# Nanobody variants against Coprobacter 6-phosphogluconolactonase

The target is 6-phosphogluconolactonase from Coprobacter: MEIYYAKSPEDALRRMTDKLIKIMQSKPGLVPFNLALSGGSTAQRIFALWQEEYKQQIDWNRIRFYWVDERCVSPEDDESNFKHADQQLFRPIGIPRTHIYRIFGEKDPSMEANRYSELINQQLPKKNGLPYFDAIILGIGLDGHTASIFSSCNFLLNDTRSYAVAVHPESKQLRITLTGPVILNSTPLLVPVIGENKKAIFERLLEARTITESFPAACIMYRAASTSVFTDIKER

The starting binder is a 116-residue nanobody (VHH): QLQLVESGGGLVQAGGSLRLSCTASGSTYVTGWFRQGPGKEREFVAVITNDTGSTYYVDSVKGRFTISRDNAKNTLYLQMNSLKSEDTAVYYCAARISRTDWEIYWGKGTRVTVSS

This is the structural model for those sequences.
């Protein structure tokens, strides 16, 4: 796990974006680049930065956009990860609809998890017998979850289905999430950890050097072959 | 509409060399070669970005194949050395015309046969 300390949220996200561009440049330009996105407030900062400073620097038409997770709600709902990306990134940039592979949060969750699992099985290349993304932008929740893999559904860290249904431990909201094996098969992981409210969980991540079942984010990020963390939290 | 015309295919013995050419009727942003072997899906071979000259190759051809461009002639080349029987395929030229155009244009292909 490599950690990049930046002086501001924007500098941390610029470093992450510059690394993403280098990863894209390391792969053939006539072959699609399969990128999985997360949602949340950090994701919305990323979308704003990309529109403001990277509009001309990213080869947008090469990217195929997929999702790490989605809330089981209408794409018109404020809880939808897709809604915010569509408003803040896809429409402003002009990303073709055929390059965006949303999770249908409005459909039956179990059926949609199966549909999306089959979709990536058909669309993505394979290694180690599993599909993989060319890059994943992955967050850490305040409770130590990553994707929608909560401590209460720890079995998803080892679930061989590509996508599965998860239950938020407090709100009981259903979510569809990428599982541990496909995340670990999809290096590099790009992990923005942004803002003062993330300090406690970031310090817990650093202390969780033992990889065994500490909390979901630690389990994934220490086990992955390539994890890059980008933070505005000061190094101690 | 962009037209891509390949040439230079033929029959060659294993260990031999061929040079493929592809002439474009207009400006291109990214150009490259794909190939389709008997009973296989079309696969990426090599690409070059016109602005930077950056090149990429599929692992199976690294060190044996060299992609290059003559910008004045709007011509893409693939120098193929140390040919193997598994290189037998129809080779297709491919191009994108700009960063904002997501359409890939294809040539009709040129056949390469490598005999053992």
């Amino acid at each position: 796990m490599e950690i990049y300390y930046a002086k501001s949220p924007e500098d941390a996200l610029r470093r992450m974006t510059d690394k993403l561009i280098k990863i894209m440049q390391s792969k053939p330009g006539l072959v699609p680049f399969n990128l999985a996105l997360s949602g949340g407030s950090t994701a919305q900062r990323i979308f704003a930065l990309w529109q403001e400073e990277y509009k001309q620097q990213i080869d947008w038409n090469r990217i195929r956009f997929y999702w790490v997770d989605e809330r089981c709600v209408s794409p018109e709902d404020d809880e939808s990860n897709f809604k915010h990306a569509d408003q803040q990134l896809f429409r402003p940039i002009g990303i073709p609809r055929t390059h965006i592979y949303r999770i249908f949060g409005e459909k039956d969750p179990s059926m949609e998890a199966n549909r999306y699992s089959e979709l990536i099985n058909q669309q993505l290349p394979k290694k180690n017998g599993l599909p993989y993304f060319d890059a994943i932008i992955l967050g850490i929740g305040l409770d130590g979850h990553t994707a929608s893999i909560f401590s209460s559904c720890n079995f998803l860290l080892n679930d061989t289905r590509s996508y599965a249904v998860a239950v938020h431990p407090e709100s009981k909201q259903l979510r569809i999430t990428l599982t541990g094996p496909v995340i670990l098969n999809s290096t590099p992981l790009l992990v923005p950890v942004i803002g003062e409210n993330k300090k406690a969980i970031f310090e817990r991540l650093l202390e969780a050097r033992t990889i065994t079942e500490s909390f979901p984010a630690a389990c994934i990020m220490y086990r992955a072959a390539s994890t890059s963390v980008f933070t505005d939290i000061k190094e101690r | 509409q962009l037209q891509l015309v390949e040439s230079g295919g033929g029959l060659v013995q294993a260990g031999g060399s061929l040079r493929l050419s592809c002439t474009a009727s207009g400006s291109t942003y990214v150009t490259g070669w794909f190939r389709q072997g008997p009973g296989k899906e079309r696969e990426f071979v090599a690409v070059i970005t016109n602005d930077t000259g950056s090149t990429y190759y599929v692992d199976s051809v690294k060190g044996r194949f060299t992609i290059s461009r003559d910008n004045a002639k709007n011509t893409l080349y693939l120098q193929m050395n140390s040919l193997k029987s598994e290189d037998t395929a129809v080779y297709y030229c491919a191009a994108r015309i700009s960063r904002t155009d997501w359409e890939i244009y294809w040539g009709k292909g040129t056949r390469v046969t490598v005999s053992s």

The site consists mostly of target loops. One presents Pro28, Gly29, Leu30 and Val31, a largely nonpolar stretch beside Lys27, and a more polar one runs from Gln56 to Asp59. Numbering is sequential along each chain and follows no antibody scheme.

At the start, binder Val30, Phe34, Val47 and Arg96 surround target Leu30, and Arg96 also forms a salt bridge with target Asp59. Binder Phe44 and Tyr56 rest against target Pro28 and its neighbors. From CDR3, the nanobody's third binding loop, Arg99 reaches target Gln56, while Thr100 and Trp102 meet target Asn61.

All structures and outcomes here are computed predictions about the interface, not measurements. Each round modifies the current lead, the best design so far, and is compared with it.

## The Leu30 loop and the CDR3 edge

Round 1. What happens with isoleucine in place of Gly32, just after the binder's CDR1, and phenylalanine in place of Val47, just before CDR2?

Result: The pair is predicted to be damaging, and the starting design remains the current lead. Gly32 grazes target Leu30, and Val47 lies against target Pro28 and Leu30. The variant cannot be placed reliably on the target. Both new side chains are larger, so crowding is plausible, though their effects are not separated here.

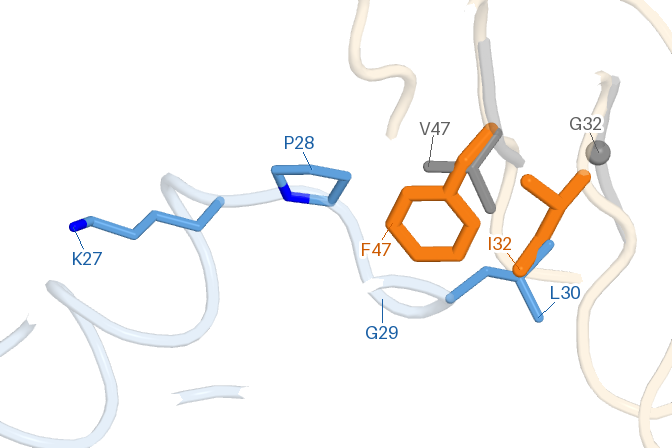
Binder Ile32 and Phe47 are laid onto the earlier pose near target Pro28 and Leu30, with old side chains gray, new ones orange and target residues blue. Dashes in these pictures mark polar contacts in a single prediction; only those that persist from model to model count as bonds in the text.

Round 2. How does the binder fare with serine in place of Thr31 in CDR1 and aspartate in place of Thr100 in CDR3?

Result: The calculation strongly favors this variant, which becomes the current lead. Binder position 31 only brushes target Leu30 either way. Thr100's backbone hydrogen bond to target Asn61 disappears, and Asp100 finds no lasting partner.

The binder settles differently, bringing its Glu41, Phe44 and Thr49 against target Thr98, Pro32 and Pro28, respectively. Its Phe34 leaves target Leu30, and Phe44 leaves target Pro28. The gain may come from this repositioning, but neither substitution can be credited alone.

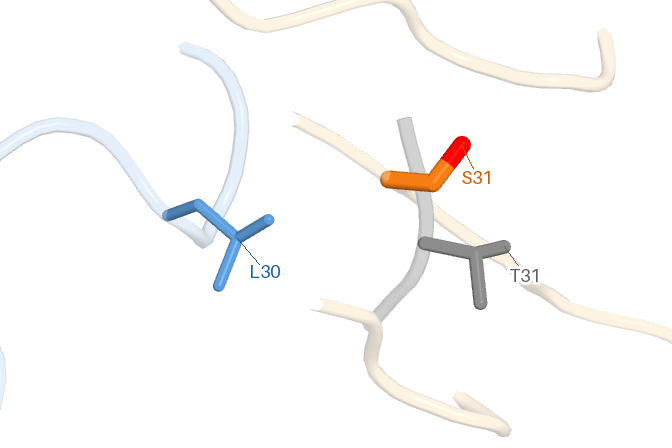
Serine in place of binder Thr31 is shown with target Leu30.

Round 3. What follows from histidine in place of Val30 in CDR1 and isoleucine in place of Trp102 in CDR3?

Result: The predicted effect is strongly negative, so neither is kept. In the current lead, Val30 touches target Leu30, and Trp102 spreads across target Gln56, Gln57, Ile58 and Asp59. No trustworthy arrangement emerges for the variant. A polar ring may suit the leucine poorly, and isoleucine may cover too little of the other loop.

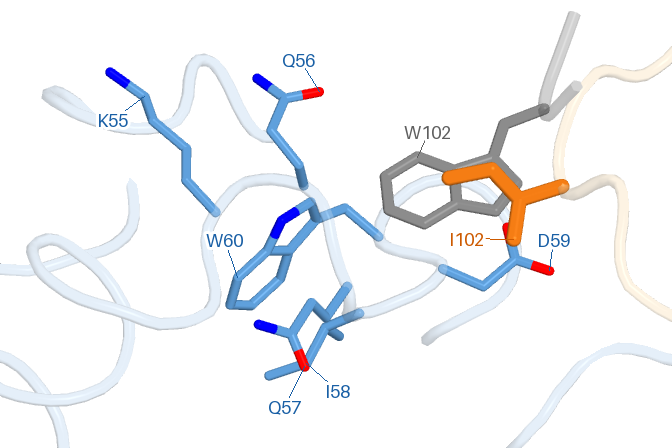
Isoleucine in place of binder Trp102 appears beside target Lys55 through Trp60.

## The face over Pro28, Leu30 and Val31

Round 4. On either side of CDR2, what is the effect of isoleucine in place of Val47 and lysine in place of Tyr56?

Result: Together they are predicted to weaken binding greatly, and the current lead stands. Val47 meets target Pro28 and Leu30, while Tyr56 lies along target Lys27 and Val31. The variant's placement is uncertain. Isoleucine's extra carbon could crowd the loop, or the new lysine could repel target Lys27.

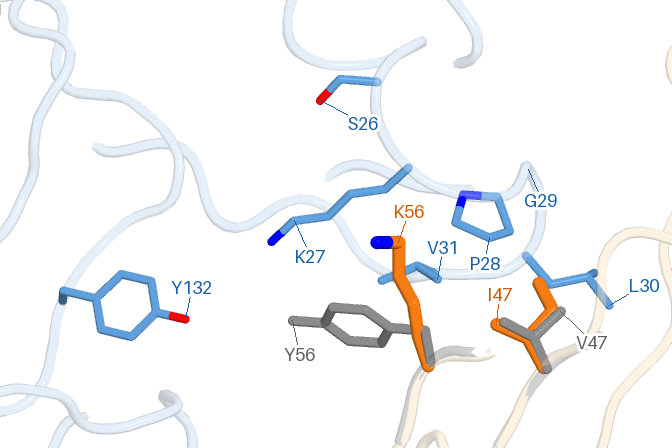
Binder Ile47 and Lys56 are overlaid on the earlier pose, with target Ser26 through Val31 and Tyr132.

Round 5. What does phenylalanine in place of Val47 do by itself?

Result: It is heavily disfavored by the calculation, and valine stays. Valine's contacts with target Pro28 and Leu30 give way to a complex that cannot be modelled with confidence. Both residues are hydrophobic, so size or shape is the likely problem. This substitution could also account for round 1, leaving the effect of Ile32 unknown.

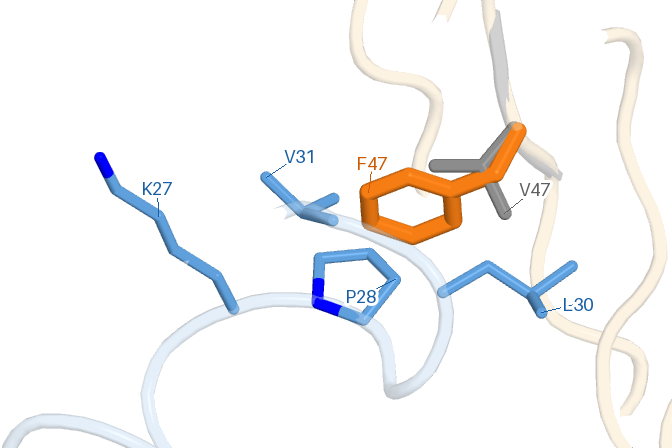
Phenylalanine in place of binder Val47 is set onto the earlier pose among target Lys27, Pro28, Leu30 and Val31.

Round 6. How does isoleucine in place of Val47 combine with threonine in place of Trp102?

Result: The variant is far inferior by the score and is dropped. It has no dependable docking, whereas Val47 rests on target Pro28 and Leu30 and Trp102 covers target Gln56 through Asp59. Small, polar threonine probably cannot replace a broad ring. Ile47 features in two poor variants, but always with another substitution, so its own cost is unresolved.

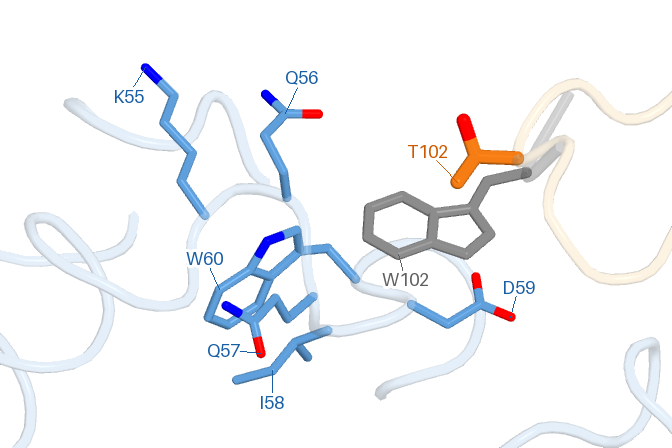
Threonine in place of binder Trp102 is laid onto the earlier pose beside target Lys55 through Trp60.

Round 7. At the start of CDR3, what comes of valine in place of Ala94 and asparagine in place of Arg96?

Result: Binding is predicted to weaken, and both original residues stay. Ala94 and Arg96 press against target Leu30, which their replacements only skim. Arginine's salt bridge to target Asp59 and its hydrogen bond to the target Gly29 backbone also vanish. Target Pro28 gains contact with binder Val30 and loses it with Val47. Short, neutral asparagine seems unable to link the two target loops, although Val94 may share the blame.

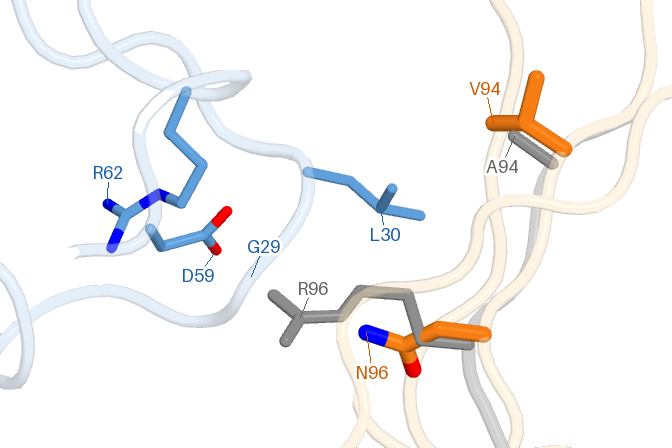
Binder Val94 and Asn96 replace alanine and arginine near target Gly29, Leu30, Asp59 and Arg62.

Round 8. What happens with methionine in place of both Thr49, in CDR2, and Tyr56?

Result: The pair is predicted to be tolerated, with no clear gain, so the current lead is unchanged. Met49 gives up threonine's contact with target Pro28, while Met56 keeps target Lys27 and trades Val31 for Pro28. As the binder moves, its Phe34 meets target Leu30 and Val31, its Phe44 leaves target Val31 and Pro32, and its Glu41 switches from target Thr98 to Lys126. Gains and losses appear to balance.

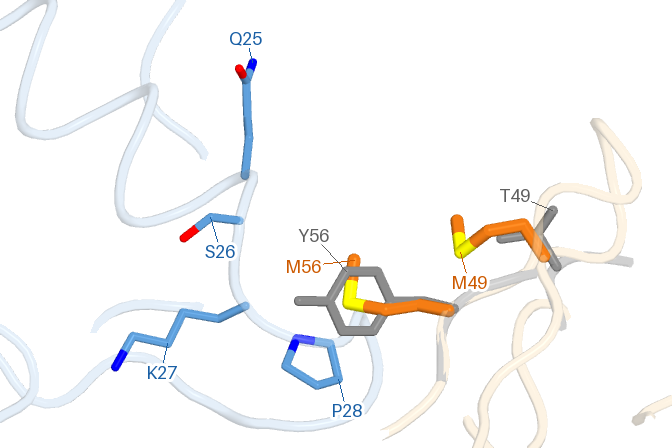
Binder Met49 and Met56 are shown near target Gln25 through Pro28, with the old binder laid onto the new pose.

Round 9. How does the design respond to tyrosine in place of Ala94?

Result: The substitution is predicted to be severely damaging and is not kept. Alanine's methyl group sits against target Leu30, and with tyrosine no convincing complex is found. A phenol ring probably takes up space that the leucine needs.

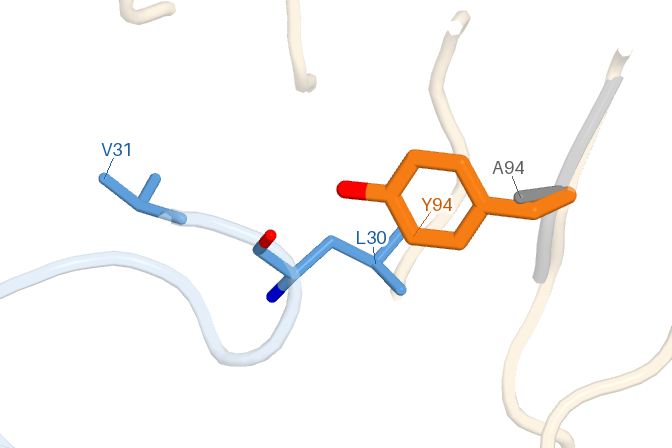
Tyrosine in place of binder Ala94 is overlaid on the earlier pose beside target Leu30 and Val31.

Round 10. What is the effect of valine in place of Thr49?

Result: The calculation strongly disfavors it, and threonine stays. Position 49 loses its contact with target Pro28, and the binder shifts. Its Glu41, Phe44 and Tyr56 part from target Thr98, Pro32 and Val31, respectively. Some starting contacts return: Phe34 with target Leu30, Phe44 with target Pro28, and Arg99's hydrogen bond to the target Gln56 backbone.

Exchanging a hydroxyl for a methyl may thus undo much of the repositioning in round 2. Losing threonine's own contact seems an insufficient explanation, because the tolerated Met49 variant loses it too.

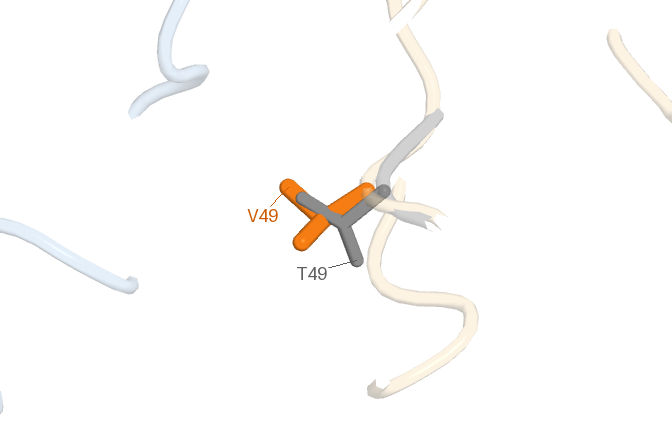
Valine in place of binder Thr49 is shown with the old binder laid onto the new pose and no target residue near enough to draw.

## CDR3 and the Gln56 to Asp59 loop

Round 11. What follows from phenylalanine in place of Trp102?

Result: It is predicted to strengthen binding, and this variant becomes the current lead. Phe102 retains the contacts with target Gln57, Ile58 and Asp59 and gives up only Gln56. The smaller ring may fit this loop more comfortably, though the contacts alone do not explain the gain.

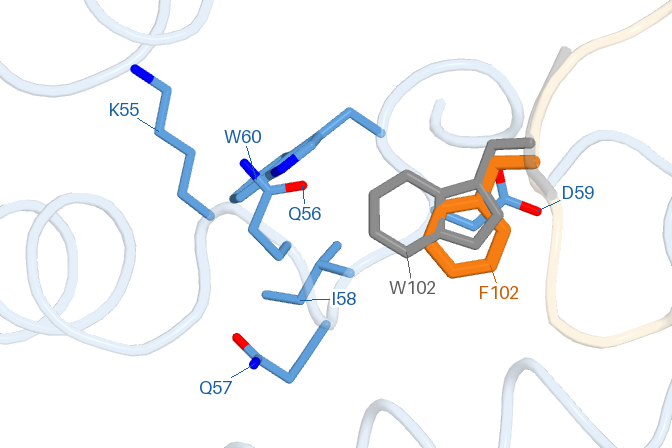
Phenylalanine in place of binder Trp102 is drawn with target Lys55 through Trp60.

Round 12. What does asparagine in place of Arg99 do in the middle of CDR3?

Result: The predicted effect is about neutral, and the current lead keeps arginine. Arg99 makes only glancing contact with target Gln25, and Asn99 has no consistent partner. In this pose, neither length nor positive charge seems to matter much here.

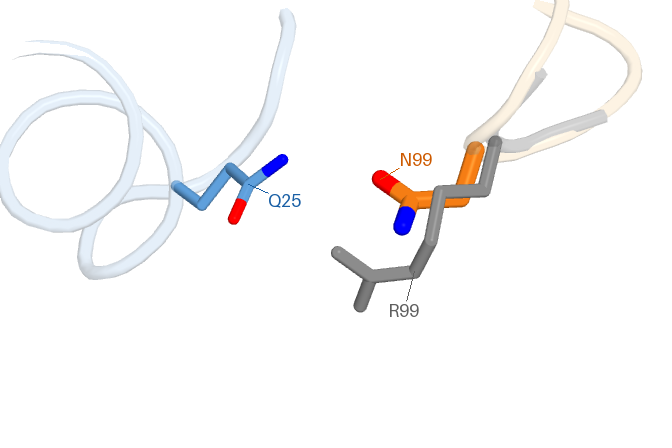
Asparagine in place of binder Arg99 appears with target Gln25.

Round 13. How does the binder fare with isoleucine in place of Phe102?

Result: It is inferior by the score, so phenylalanine stays. Packing against target Gln57, Ile58 and Asp59 is replaced by a hydrogen bond from the binder backbone to target Asn61. Binder Glu41 also loses target Thr98, and Val47 loses target Val31. A flat aromatic face probably lies along this loop better than a branched aliphatic group does.

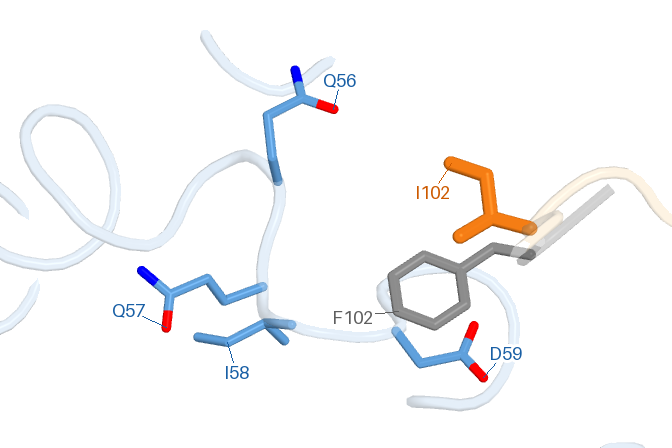
Isoleucine in place of binder Phe102 is shown beside target Gln56 through Asp59.

Round 14. What comes of threonine in place of Ser31, restoring the starting residue, and valine in place of Ile104, late in CDR3?

Result: The pair is predicted to be advantageous, and both pass into the current lead. The contacts look the same: binder position 31 grazes target Leu30, and position 104 rests against it. Shorter valine may accommodate the leucine more easily, but the gain cannot be assigned to either substitution.

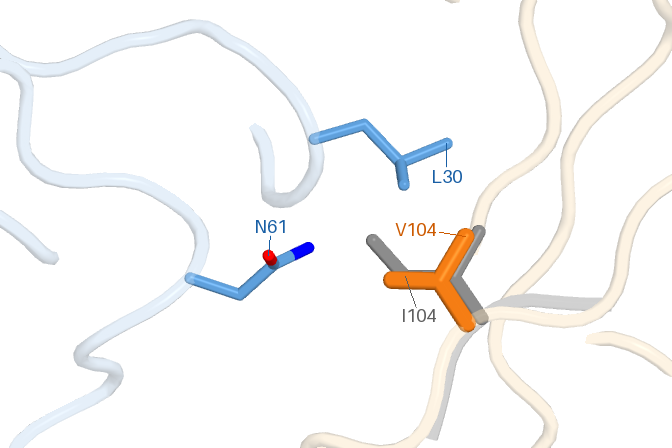
Valine in place of binder Ile104 is drawn with target Leu30 and Asn61.

## Around CDR1 and the rim of the site

Round 15. What happens with proline in place of Thr28 in CDR1 and valine in place of Ile97 in CDR3?

Result: The variant is about level by the score and is not carried forward. Neither binder position engages the target consistently, before or after, which probably explains the indifference.

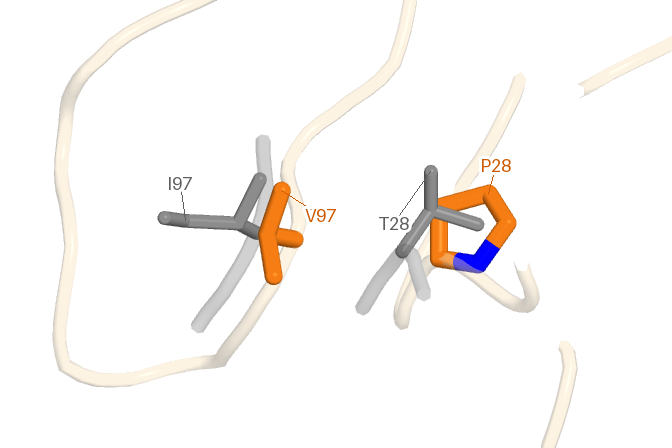
Binder Pro28 and Val97 replace threonine and isoleucine, with no target residue close enough to appear.

Round 16. What is the effect of glutamate in place of Gly32 and isoleucine in place of Val104?

Result: Binding is predicted to weaken sharply, and the current lead stands. Gly32 lies just within reach of target Leu30, and Val104 sits against it, but the variant cannot be positioned with confidence. Earlier leads accommodate Ile104, so glutamate is the likelier cause: it would bring bulk and charge next to a hydrophobic side chain.

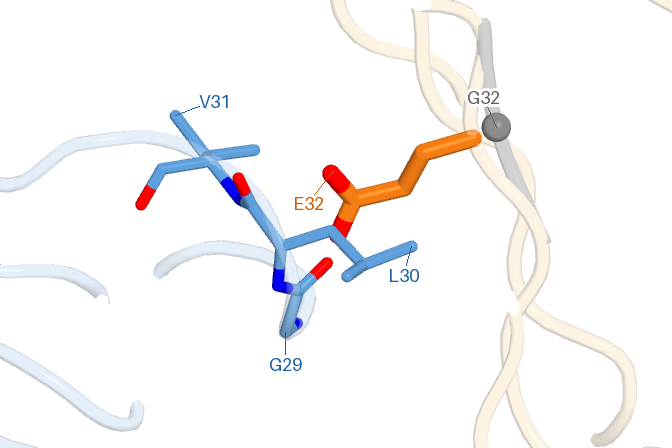
Glutamate in place of binder Gly32 is set onto the earlier pose near target Gly29, Leu30 and Val31.

Round 17. How does the design respond to arginine in place of Tyr56?

Result: The predicted effect is strongly negative, and tyrosine stays. Arg56 preserves the contact with target Val31 and adds a hydrogen bond to target Tyr132, but it puts a positive charge near target Lys27. Binder Arg96 also comes close to target Arg62. Repulsion probably outweighs the new bond, a reading consistent with the lysine variant in round 4 and the uncharged methionine in round 8.

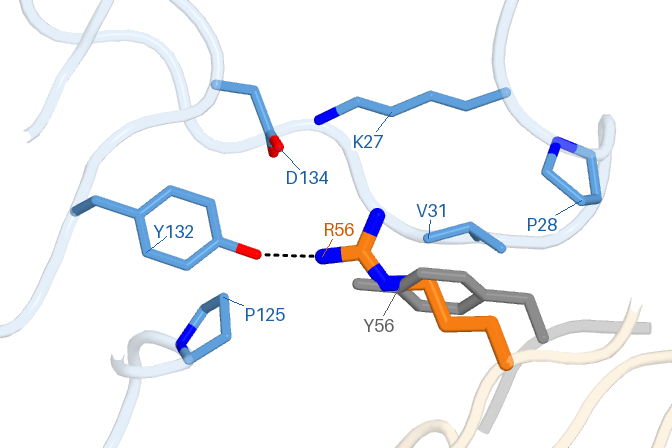
Arginine in place of binder Tyr56 appears among target Lys27, Pro28, Val31, Pro125, Tyr132 and Asp134.

## The whole interface

The best design overall is the lead from round 14: QLQLVESGGGLVQAGGSLRLSCTASGSTYVTGWFRQGPGKEREFVAVITNDTGSTYYVDSVKGRFTISRDNAKNTLYLQMNSLKSEDTAVYYCAARISRDDFEVYWGKGTRVTVSS

It carries aspartate in place of Thr100, phenylalanine in place of Trp102 and valine in place of Ile104. It is far superior to the start by the score, and its interface is predicted with confidence.

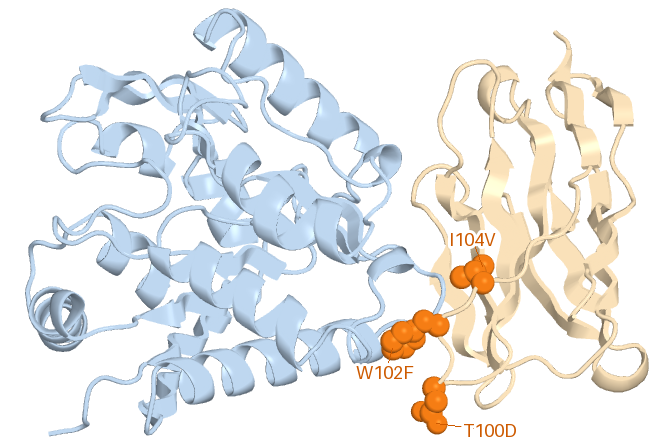
The final complex shows the target in pale blue and the binder in pale orange, with side chains that differ from the start as orange spheres.

The predictions favor a close-fitting pocket around target Leu30, lined by binder Val30, Val47, Ala94 and Val104, with Gly32 apparently leaving room. They also favor a long, positive side chain at binder position 96, where arginine touches that leucine and pairs with target Asp59. Position 102 does best with an aromatic ring against target Gln57 through Asp59, with phenylalanine ahead of tryptophan.

Around this core, the favored design has Phe44 on target Val31 and Pro32, Thr49 on target Pro28, and uncharged Tyr56 on target Val31. Binder Glu41 meets target Thr98, while the binder's own Asp59 touches target Pro125 and hydrogen bonds to the target Lys126 backbone. Binder positions 28, 97 and 99 appear more permissive.

The calculations argue most directly against large rings at binder positions 47 and 94, valine at 49, isoleucine at 102 and positive charge at 56. Paired substitutions also suggest avoiding histidine at 30, bulk or charge at 32, and a short, neutral residue at 96.